# Substitutions in a nanobody against the ribonuclease 3 DRBM domain

The target was the DRBM domain of ribonuclease 3 from Chlamydia trachomatis serovar A.

Target sequence: NPKNRLQQFTQQTLKVLPSYKALPWKSEDGSPGYHVQVFVNGDLWGEGFAGSKKEAEKLAAKQALSTHDN

Starting nanobody (numbered sequentially, not by an antibody scheme): QVQLVESGGGLVQAGGSLRLSCAASGRTSSIKGMGWFRQAQGKEREFVATIKLSDGKTYYTNSVKGRFTISRDDATNTVYLQMNSLKPEDTAIYYCAARQSPYFYYPESEEYYNYWGQGTQVTVSS

All structures and substitution effects were inferred from computational predictions, not measured.

## 1. P102E

P102E, in the nanobody's CDR3, was predicted to be neutral. Pro102 only grazed the target's Glu47, and glutamate did the same, so the like charges probably met too loosely to matter. Elsewhere, the binder's Arg27 gained packing against the target's Asp43, to no evident benefit. The starting design remained the current lead.

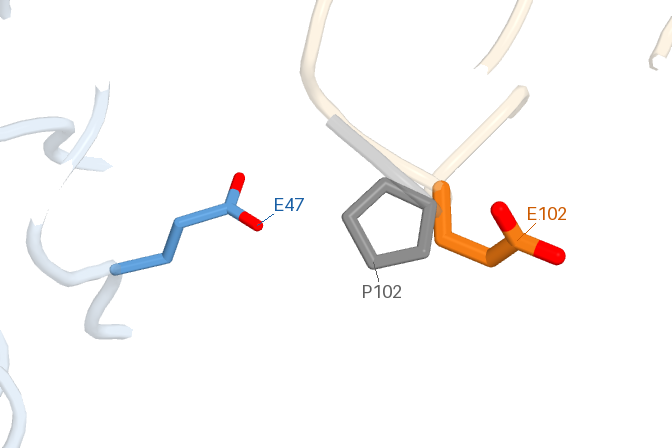
P102E beside the target's Glu47, with the old side chain in gray, the new one in orange and target residues in blue. Each close-up shows one of several predicted models, with close polar atoms joined by dashes; the text follows the consensus of the predictions, so the two can differ.

## 2. Y106L

The CDR3 substitution Y106L came out level with the current lead in the prediction and was not kept. Tyr106 had brushed the target's Pro24, Trp25 and Lys26, while the leucine could not be placed reliably. The aromatic ring seemed to contribute little, although the uncertain structure limited that reading.

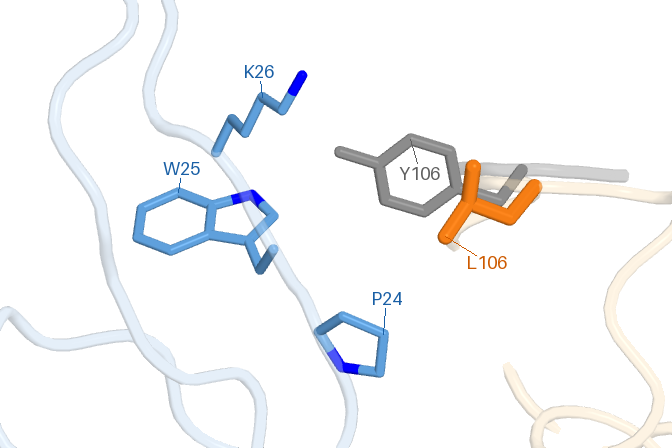
Y106L with the target's Pro24, Trp25 and Lys26.

## 3. R27H

In CDR1, R27H was computed to be neither favorable nor unfavorable. Arg27 formed a salt bridge with the target's Asp43, and histidine replaced it with a hydrogen bond. Since histidine is mostly uncharged at neutral pH, a full positive charge appeared unnecessary here. Arginine stayed.

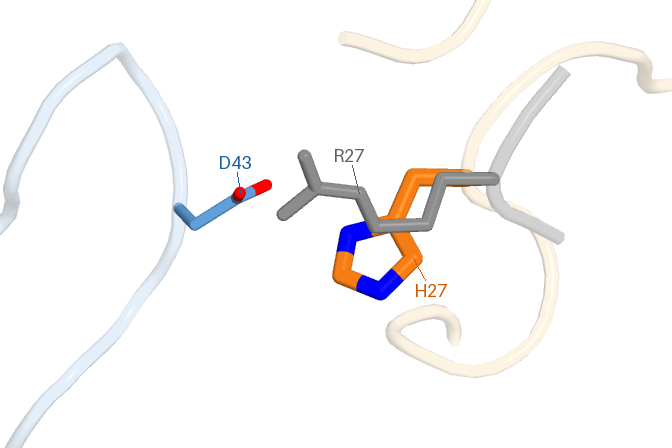
R27H next to the target's Asp43.

## 4. Y112R

With Y112R in CDR3, the design came out ahead in the prediction. Tyr112 had rested against the target's Leu23 and His35 and hydrogen-bonded to His35. Arginine gave up the packing on His35, kept the other interactions and added a hydrogen bond to the backbone of the target's Pro24.

Its long aliphatic stem can cover a leucine while its guanidinium group donates hydrogen bonds in several directions, which plausibly explained the gain. This design became the current lead.

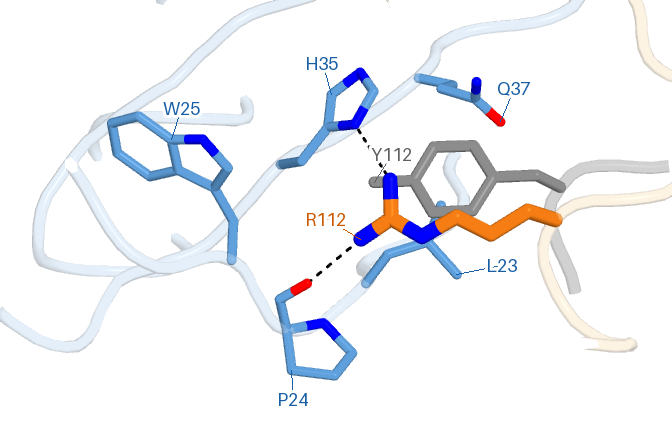
Y112R among the target's Leu23, Pro24, Trp25, His35 and Gln37.

## 5. R27N

R27N left predicted binding essentially unchanged and was set aside. Asparagine traded the arginine's salt bridge with the target's Asp43 for a hydrogen bond, and the backbone of the binder's framework residue Gln1 also bonded to that aspartate. As with histidine, uncharged polar contacts seemed an adequate replacement.

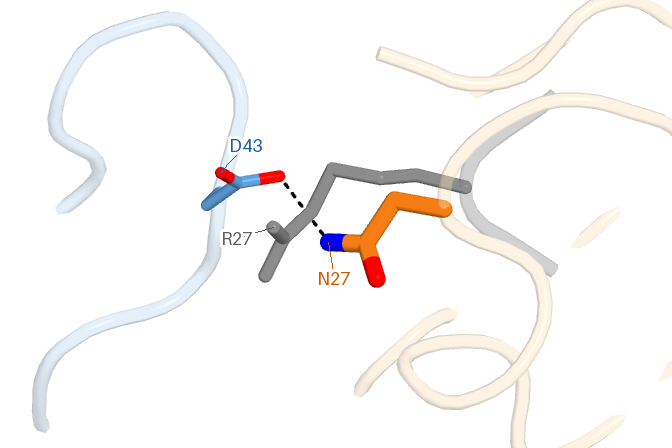
R27N and the target's Asp43.

## 6. S101A

The CDR3 substitution S101A was predicted to be strongly deleterious. Ser101 hydrogen-bonded to the target's Glu47, whereas the alanine design had no dependable modelled arrangement. Alanine differs from serine only in lacking the hydroxyl, which suggested that this donor to the carboxylate was an important anchor. The current lead kept its serine.

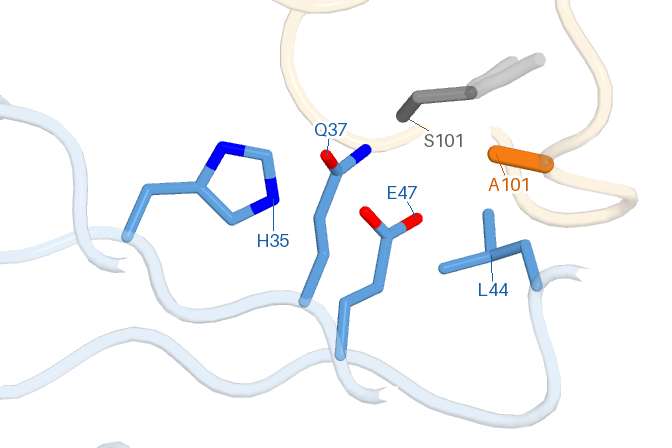
S101A with the target's His35, Gln37, Leu44 and Glu47.

## 7. R27Y

R27Y made neither a better nor a poorer predicted binder, and it was not adopted. Tyrosine lay against the target's Asp43 in place of the salt bridge. The binder's Gln1 backbone and Tyr115 gained hydrogen bonds to Asp43, while its Gln100 lost one to the backbone of the target's Gly42. These shifts may have offset one another, or the site may simply have been permissive.

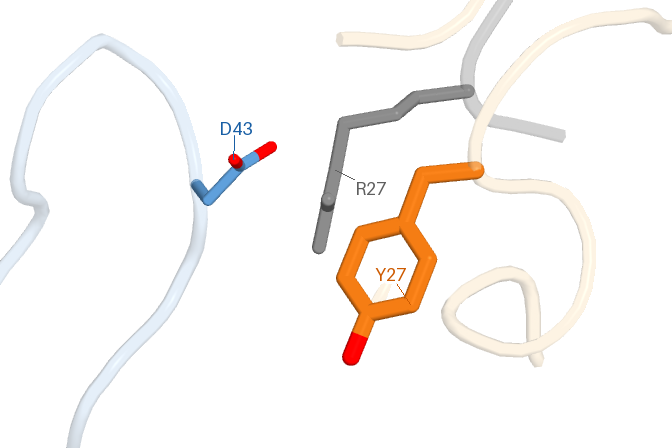
R27Y alongside the target's Asp43.

## 8. N114D

N114D, in CDR3, was predicted to stabilize the complex. Asparagine and aspartate both sat against the target's Phe39, so that contact did not explain the gain. The two are nearly the same shape, but aspartate is negatively charged, and attraction to the target's nearby Lys21 was a plausible cause. The design became the current lead, carrying Y112R and N114D.

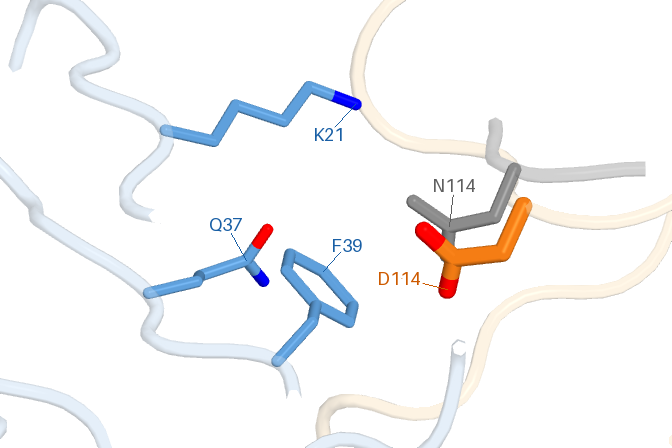
N114D near the target's Lys21, Gln37 and Phe39.

## 9. Q100F

The design with Q100F in CDR3 came out far behind in the prediction and was dropped. Gln100 hydrogen-bonded to the backbone of the target's Gly42 and Leu44 and also nestled against Leu44. The position of the phenylalanine was too uncertain to interpret. Its ring cannot make the amide's hydrogen bonds, so leaving those backbone groups without a partner was a likely cost.

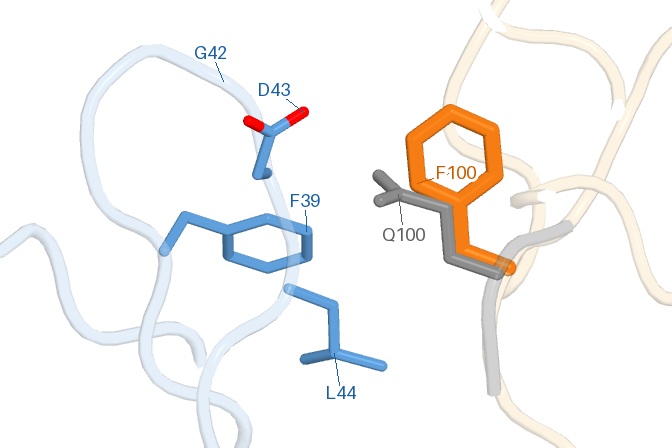
Q100F with the target's Phe39, Gly42, Asp43 and Leu44.

## 10. S101G

S101G was computed to be highly unfavorable, and serine was retained. Glycine could not supply the side-chain hydrogen bond to the target's Glu47, and the model did not settle on a trustworthy placement. Added loop flexibility might have contributed, but the missing hydroxyl was the simpler explanation because it also accounted for alanine.

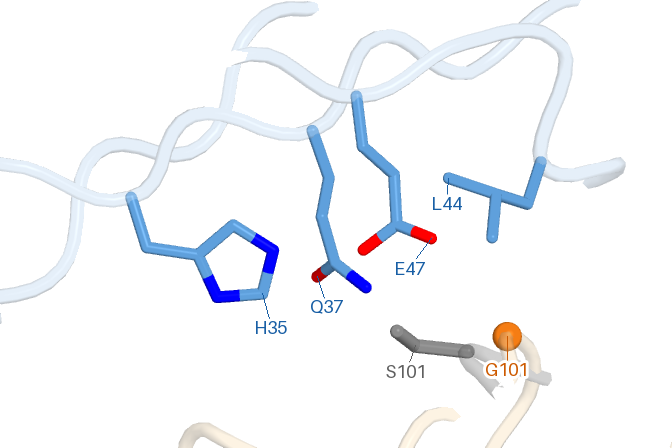
S101G amid the target's His35, Gln37, Leu44 and Glu47.

## 11. R112Y

The reversion R112Y gave a poorer predicted binder than the current lead. Tyrosine again lay against the target's Leu23 and His35 and hydrogen-bonded to His35, but the bond to the Pro24 backbone disappeared. Arginine's advantage thus held with Asp114 present in the binder, supporting the inference that reaching the target backbone was worth more than extra ring packing. Arg112 stayed.

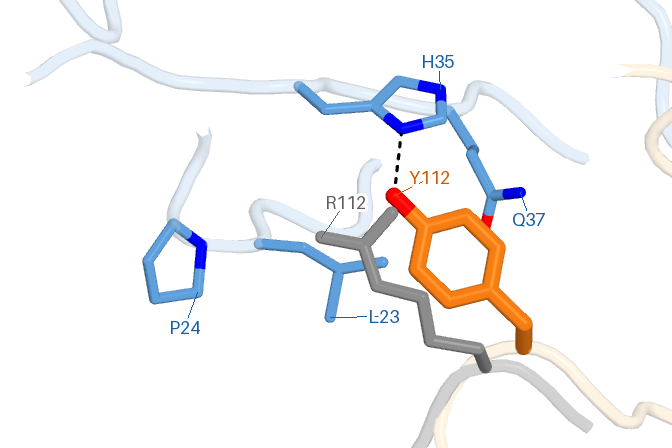
R112Y with the target's Leu23, Pro24, His35 and Gln37.

## 12. D114F

D114F was predicted to destabilize the complex greatly and was rejected. Phenylalanine kept the aspartate's contact with the target's Phe39 and extended to Gly42, so the broader contact brought no benefit. Losing the negative charge near the target's Lys21 may have been part of the cost. Because the drop was larger than the earlier gain over neutral asparagine, the ring's bulk or lack of polarity probably hurt as well.

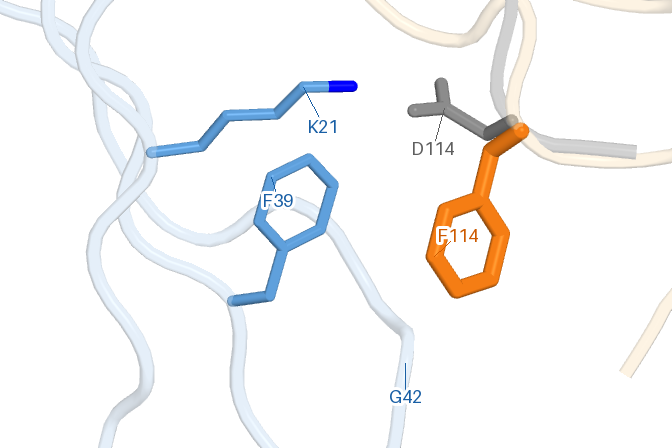
D114F beside the target's Lys21, Phe39 and Gly42.

## 13. Y106I

For Y106I, the predicted effect was neutral, and the current lead stood. Tyrosine's glancing contacts with the target's Pro24, Trp25 and Lys26 gave way to an isoleucine that made no consistent contact. Together with the leucine result, this suggested that the interface depended little on this side chain.

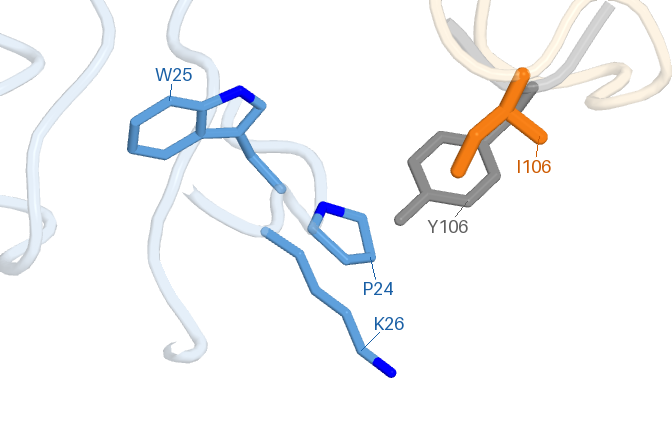
Y106I and the target's Pro24, Trp25 and Lys26.

## 14. Q100S

Q100S produced a much poorer predicted binder and was not carried forward. Gln100 had bonded to the backbone of the target's Gly42 and Leu44, but no reliable structure emerged for serine. Although polar, serine was probably too short to span those groups or to cover Leu44. With phenylalanine also strongly disfavored, the position appeared to need both reach and hydrogen bonding.

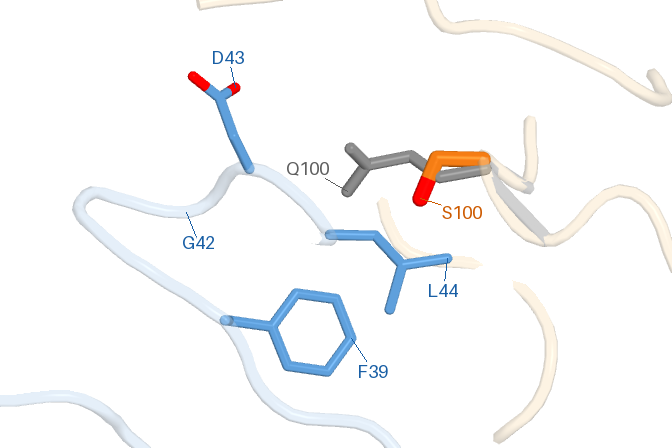
Q100S, laid onto the earlier design's pose, with the target's Phe39, Gly42, Asp43 and Leu44.

## 15. Y103F

The CDR3 substitution Y103F made no appreciable difference in the prediction, so tyrosine remained. Both rings lay against the target's Glu47 and Phe49. The hydroxyl therefore seemed dispensable, with the shared aromatic ring providing the contact.

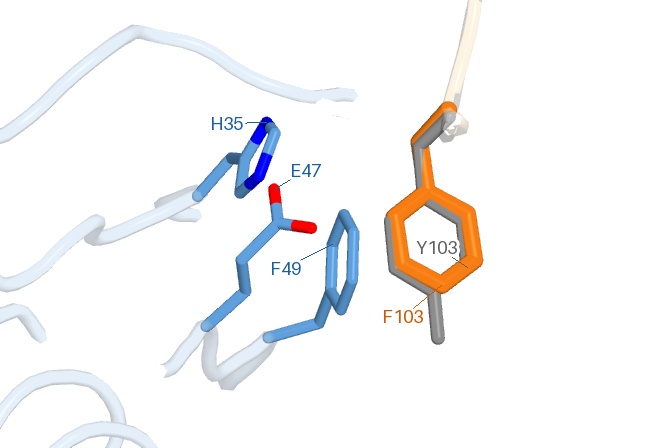
Y103F by the target's His35, Glu47 and Phe49.

## 16. R99K

R99K, also in CDR3, was predicted to be beneficial. Neither arginine nor lysine made a persistent contact with the target, so the contacts did not explain the result. Lysine keeps the positive charge with a smaller end group and might have suited the loop's conformation better, but that was conjecture. This design became the current lead.

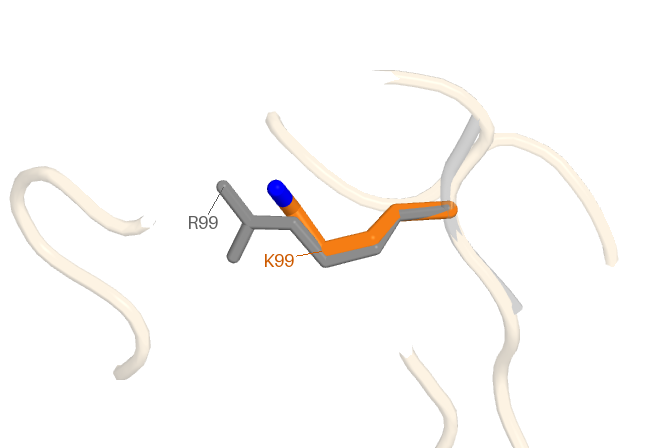
R99K, with no target residue close enough to be drawn.

## The best design

The best design combined R99K, Y112R and N114D and came out far ahead of the starting nanobody in the prediction.

Final sequence: QVQLVESGGGLVQAGGSLRLSCAASGRTSSIKGMGWFRQAQGKEREFVATIKLSDGKTYYTNSVKGRFTISRDDATNTVYLQMNSLKPEDTAIYYCAAKQSPYFYYPESEERYDYWGQGTQVTVSS

Its interface was modelled with confidence and included a salt bridge between the binder's Asp114 and the target's Lys21, consistent with the charge explanation for N114D.

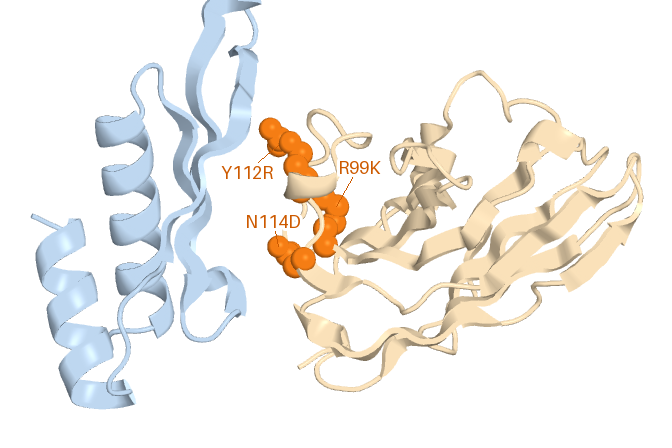
The final complex, with the target in pale blue, the binder in pale orange and the side chains that differ from the start as orange spheres.

## What this target wants from a binder

The predictions favored a CDR3 that met the target's strands and the adjoining loop with well-placed polar groups. At binder position 100, they favored glutamine, whose amide reached the backbone of the target's Gly42 and Leu44. At 101, they favored a serine hydroxyl facing the target's Glu47. Arginine was preferred to tyrosine at 112, where it covered the target's Leu23 and bonded to His35 and the Pro24 backbone. At 114, the preference was for a compact acidic side chain by the target's Lys21 and Phe39. Lysine was preferred at 99 for reasons that remained unclear.

Aromatic residues supplied further packing. The binder's Tyr103 lay against the target's His35, Glu47 and Phe49, and phenylalanine was predicted to serve equally well. The binder's Tyr105 contacted the target's Trp25 and Phe49, its Glu111 contacted Lys21 and Leu23, and its Gln1 bonded to the Asn41 backbone. Those three were never varied, so their importance was untested.

Binder positions 27, 102 and 106 tolerated the substitutions tried without predicted gain, even when the salt bridge from Arg27 was lost. The predictions argued most strongly against removing the hydroxyl at 101, shortening the side chain at 100, and placing a bulky hydrophobic ring at either 100 or 114.